Client: What surface of the target does the binder cover?

Consultant: The target is a nuclear transport factor 2 family protein from Bacillaceae. The binder, a nanobody, covers a patch where helices meet strands, with aromatic residues flanked by polar ones. All structures and binding effects here come from computation rather than measurement.

Client: The target sequence is: MDTIQEVLDQYYKSWNEGFKSKNGDDIRKYLSKSFIGFWGNSNLNHPEQYDYHYDINAVLQQYDENTEMTLEPLSITERNNGDEHIILGTKVSIINGSPAYAKCMFIWRREENNWKLLREFIEIEK

The starting nanobody is: QVQLQESGGGLVQPGGSLTLSCAASGYTKGIISEGWFRQAPGKENEGVAAIEVGDGTTTYADSVKGRFTISRDNAKDTVYLRMNSLKPEDTAIYYCASEARHPGVPSILDYWGQGTQVTVSS

Consultant: Numbering is sequential along each chain, without an antibody numbering scheme. Each step is compared with the template, the best design so far.

Client: What does G54S do in the binder's CDR2?

Consultant: It is predicted to be neutral. Glycine has no lasting target contact, and serine only grazes the target's L44, probably too little to matter. The backbone of binder G104 gains a hydrogen bond to target Y50, but the template stays.

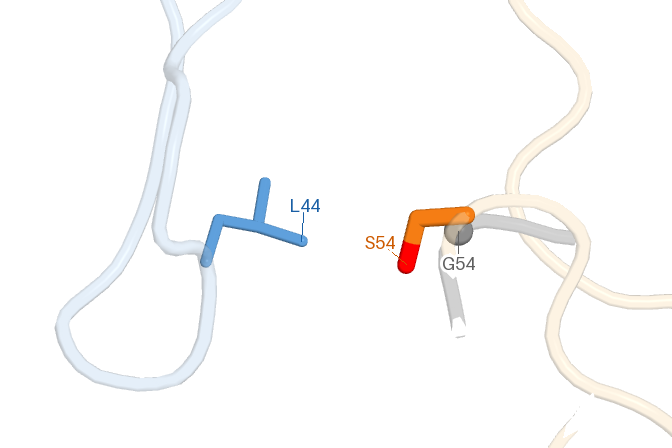
G54S near target L44, with the old side chain in gray, the new one in orange and target residues in blue. In every panel, a dashed line is a polar contact in that particular model; the text follows the consensus of the predictions, so the two can differ.

Client: And V105L, in CDR3?

Consultant: That underperforms in silico. Valine nestles against the target's W15, F19 and Y63, whereas the leucine variant cannot be placed reliably. Both are hydrophobic, so this aromatic pocket may be particular about shape.

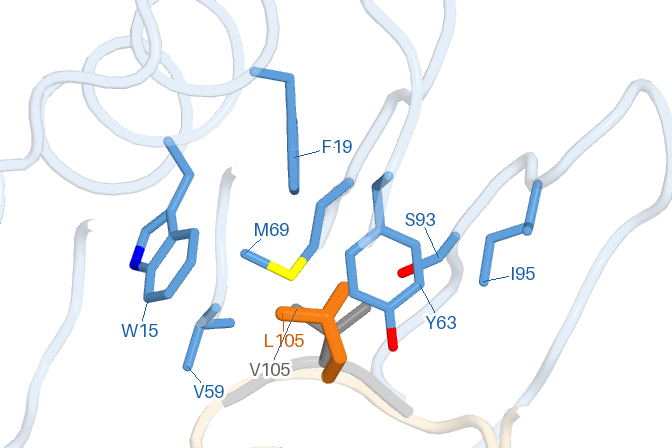
V105L among target residues including W15, F19 and Y63.

Client: What about K29S in CDR1?

Consultant: The predicted effect is neutral. Lysine lies against the target's E48 and forms a salt bridge with it, while serine hardly reaches it. The charge pair seems to contribute little, perhaps because water competes for both partners.

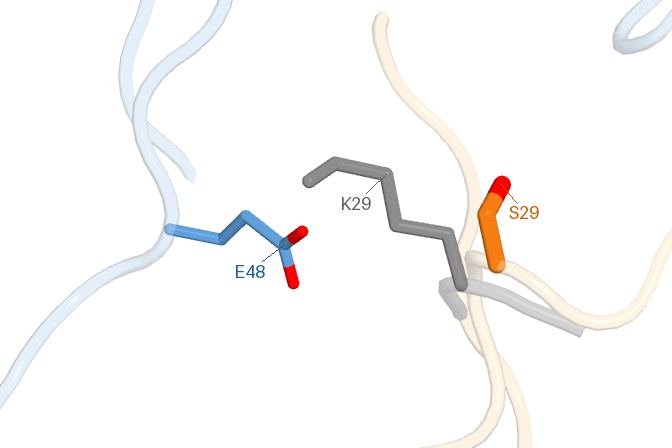
K29S beside target E48.

Client: How does H102L fare in CDR3?

Consultant: It is predicted to be neutral, so histidine stays. Histidine rests on the target's V59, Q62 and Y63; leucine keeps V59 and Q62 but loses Y63. The ring itself appears dispensable.

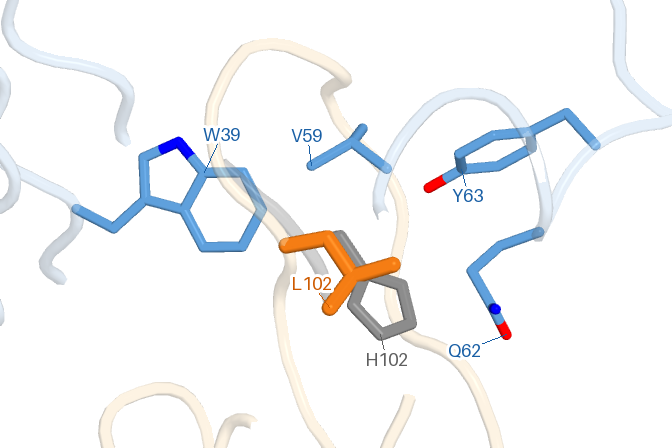
H102L with target W39, V59, Q62 and Y63.

Client: Suppose Y27E, E52G, R101G and L109P come together?

Consultant: The set is predicted to destabilize the complex, and no trustworthy pose emerges. In the template, binder Y27 touches target A58, E52 pairs with target K126, R101 lies on target W39 and I124, and L109 on target Q62 and Y63. The changes remove a charge pair and much packing surface, but none can be blamed individually.

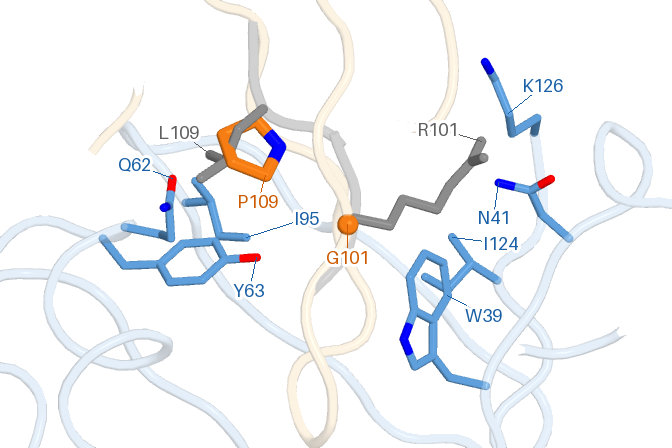
R101G and L109P near target residues including W39, Q62, Y63 and I124.

Client: What of Y27F, P106R, S107T and Y111R?

Consultant: Together they are predicted to be strongly deleterious, leaving the pose uncertain. Besides Y27's contact, the template has P106 against the target's K91, S93 and A102, with S107 and Y111 hydrogen-bonded to the target's Y63 and Q62, respectively. A long, charged arginine might fit poorly in proline's place, though this step cannot isolate that.

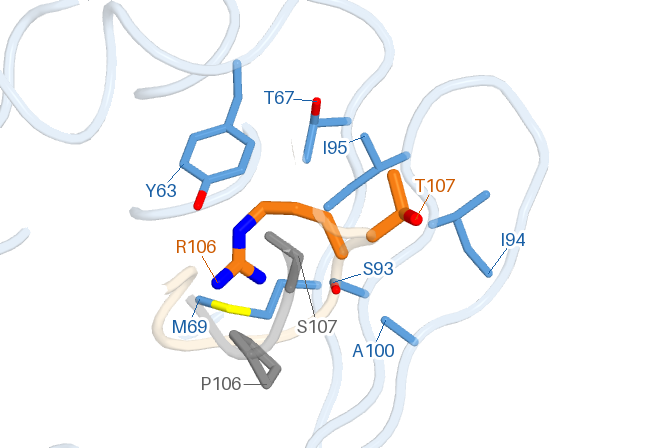
P106R and S107T overlaid on the template's pose, near target Y63, S93, I95 and A100.

Client: What happens with G104N?

Consultant: It underperforms by a wide margin in silico. The binder's glycine makes a backbone hydrogen bond to the target's K91, and with asparagine there is no dependable pose. The loop may lie too close to the target to admit a side chain.

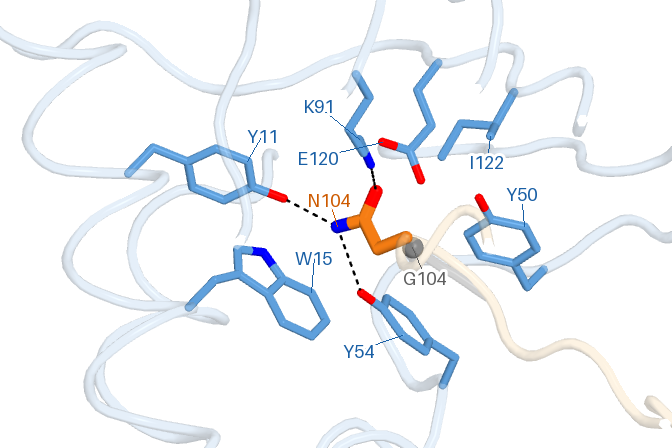
G104N amid target residues including W15, Y50, K91 and E120.

Client: And G104L?

Consultant: Leucine is predicted to destabilize the complex severely, again without a credible pose. Since polar and hydrophobic replacements both fare badly, the likely requirement is glycine's small size or the backbone angles it allows.

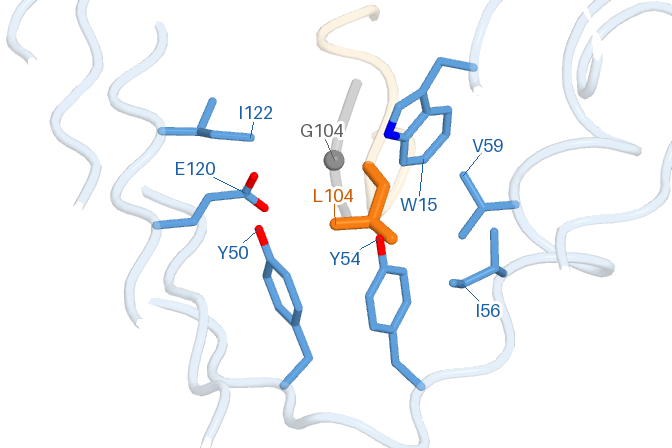
G104L overlaid on the template's pose, near target W15, Y50, Y54 and I122.

Client: How about E34M, G54S, V105I and P106V?

Consultant: The combination is predicted to be deleterious, and its placement is unresolved. Binder E34 and G54 have no stable target contacts, while V105 fills the aromatic pocket and P106 lies on the target's strands. Enlarging the valine or losing proline's rigidity could disturb that fit, but their effects cannot be separated.

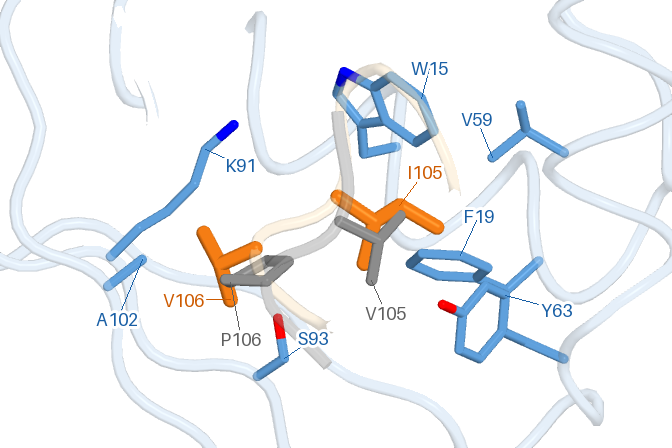
V105I and P106V with target residues including W15, F19, K91 and S93.

Client: What does H102T give?

Consultant: It is predicted to stabilize the complex and joins the template. Threonine keeps histidine's contacts with the target's V59, Q62 and Y63, and adds a hydrogen bond to Y63. A compact side chain that both packs and offers a hydroxyl seems suited here, given that leucine brings no gain. Meanwhile, the target's Q62 gains contact with binder Y27 and loses its hydrogen bond to binder Y111.

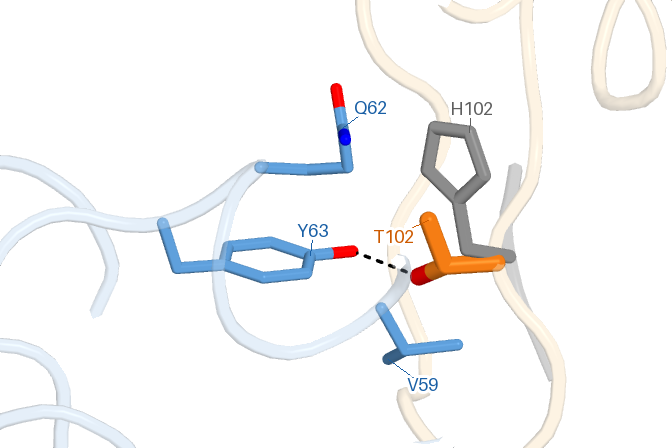
H102T against target V59, Q62 and Y63.

Client: And R101M on that template?

Consultant: The change underperforms in silico. Arginine here lies on the target's W39 and forms a salt bridge with its E48. Methionine gives up the bridge and touches W39, G40 and I124. Binder Y111 regains its bond to target Q62, while Y27 loses contact there. The added packing apparently does not repay the losses.

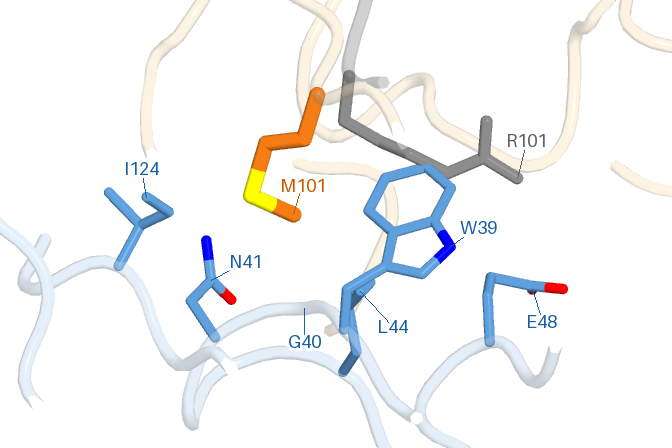
R101M near target W39, G40, E48 and I124.

Client: What if E34M, G54S, R101V and S107G are combined?

Consultant: That design outperforms the template in silico, and all four changes carry forward. V101 stays on the target's W39 without the E48 bridge, so that bridge is not essential. G107, like serine, only skims the target, S54 brushes target H46, and M34 makes no lasting contact. Binder P106 gains a backbone hydrogen bond to target S93, while I108 leaves target I124. Smaller residues may let CDR3 settle better, but no single change earns the credit.

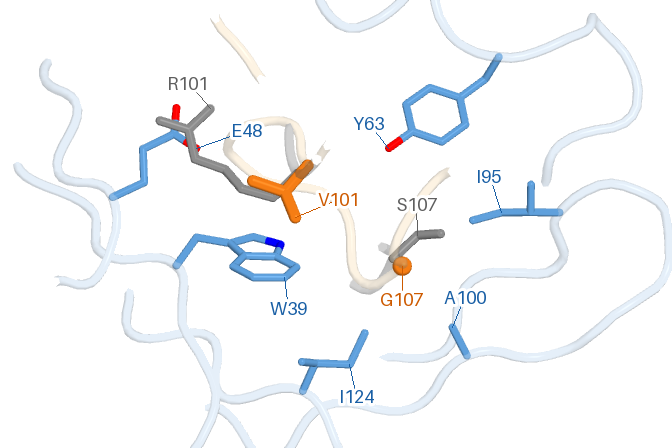
R101V and S107G with target residues including W39, E48, I95 and I124.

Client: How does L109V compare?

Consultant: It is predicted to be highly deleterious. Both side chains touch the target's Y63. Binder G104 loses a backbone hydrogen bond to target Y50, while V101 gains target I124 and Y111 bonds to target Q62. These shifts do not explain so large a drop; leucine's extra reach may matter.

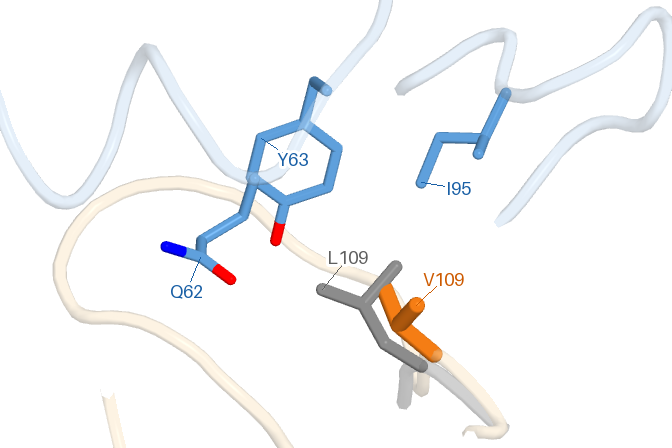
L109V beside target Q62, Y63 and I95.

Client: What about P103A?

Consultant: Alanine is predicted to destabilize the complex. Proline sits against the target's Y50, Y54 and V59, and alanine retains only the tyrosines. The ring probably fills this hydrophobic corner better while also stiffening the loop.

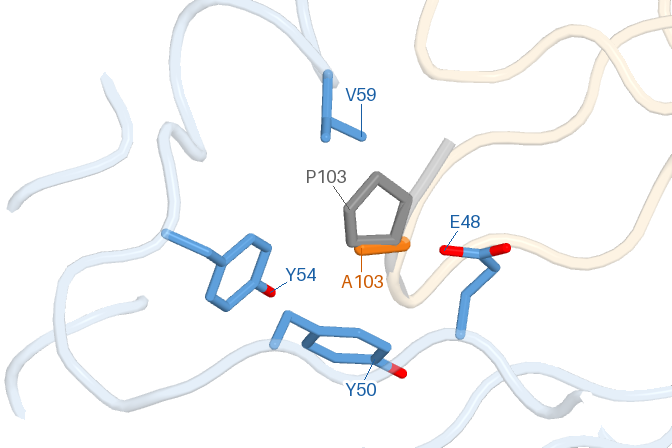
P103A with target E48, Y50, Y54 and V59.

Client: And T102D?

Consultant: It underperforms in silico. Aspartate preserves the hydrogen bond to the target's Y63 and contact with V59, but loses Q62. Binder Y27 also leaves target A58 and Q62, although V101 and I108 gain target I124. The hydrogen bond alone seems insufficient, and a charge beside V59 may be costly to shield from water.

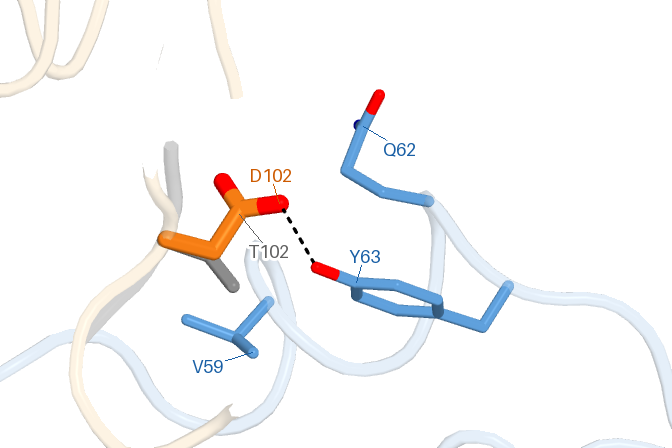
T102D against target V59, Q62 and Y63.

Client: What does G30F do in CDR1?

Consultant: It is predicted to be beneficial and enters the template. Glycine has no persistent contact, whereas phenylalanine covers the target's helical A58, V59 and Q62, plausibly burying open surface. Binder I32, V101 and L109 also gain contact with target W39, I124 and Q62, respectively. Binder Y27 leaves Q62, and G104 loses its bond to target Y50.

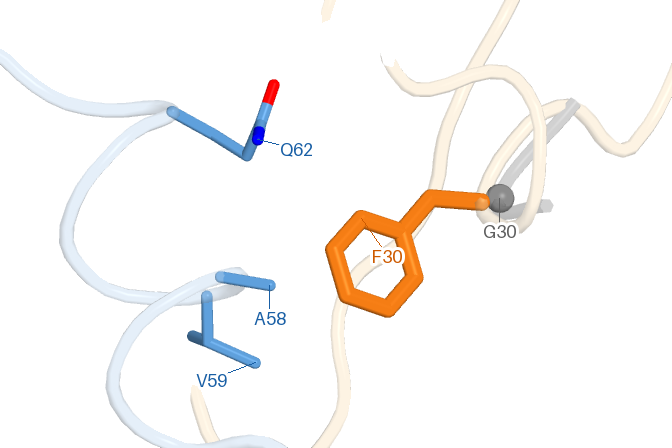
G30F beside target A58, V59 and Q62.

Client: What about I108R in CDR3?

Consultant: The predicted effect is deleterious. Both side chains lie against the target's K126, but with arginine, the salt bridge between binder E99 and K126 disappears. A positive charge next to that lysine may repel it or compete for E99.

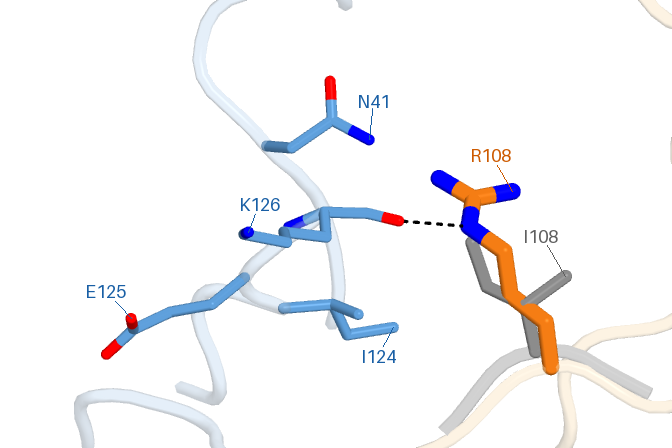
I108R near target N41, I124, E125 and K126.

Client: Which design is best overall?

Consultant: The one carrying G30F, E34M, G54S, R101V, H102T and S107G. It far outperforms the starting nanobody in silico, and its interface is modelled with confidence, though real binding is unknown.

Its sequence is: QVQLQESGGGLVQPGGSLTLSCAASGYTKFIISMGWFRQAPGKENEGVAAIEVSDGTTTYADSVKGRFTISRDNAKDTVYLRMNSLKPEDTAIYYCASEAVTPGVPGILDYWGQGTQVTVSS

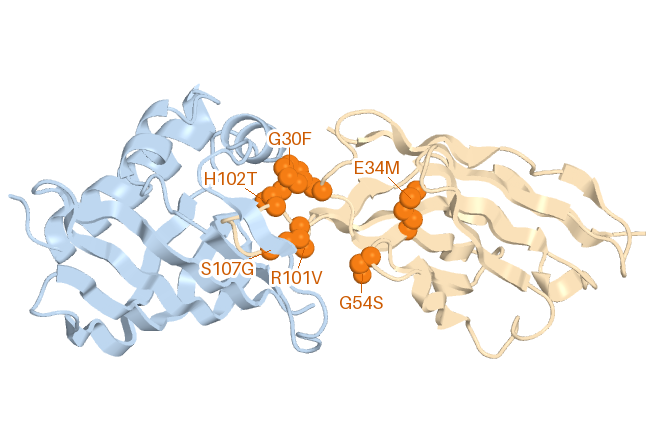
The final complex, with the target in pale blue, the binder in pale orange and side chains that differ from the start as orange spheres.

Client: So what does this target want from a binder?

Consultant: The predictions favor a closely fitted CDR3. Binder P103 rests on the target's Y50, Y54 and V59, G104 bonds through its backbone to target K91, V105 fits among target W15, F19, Y63 and M69, and P106 lies along the strands around target S93. Position 102 favors a small, uncharged hydroxyl-bearing residue beside target Y63, and 109 favors leucine's length. An aromatic ring at binder position 30 suits the target's helix at A58 to Q62. Valine at 101 covers target W39 and I124, though its benefit appears only in combination.

The predictions argue against adding a side chain at binder position 104, enlarging V105, trimming P103 or L109, and placing a negative charge at 102 or a positive one at 108, beside the target's K126. Salt bridges to the target's E48 look expendable, while shape and packing appear to carry this interface.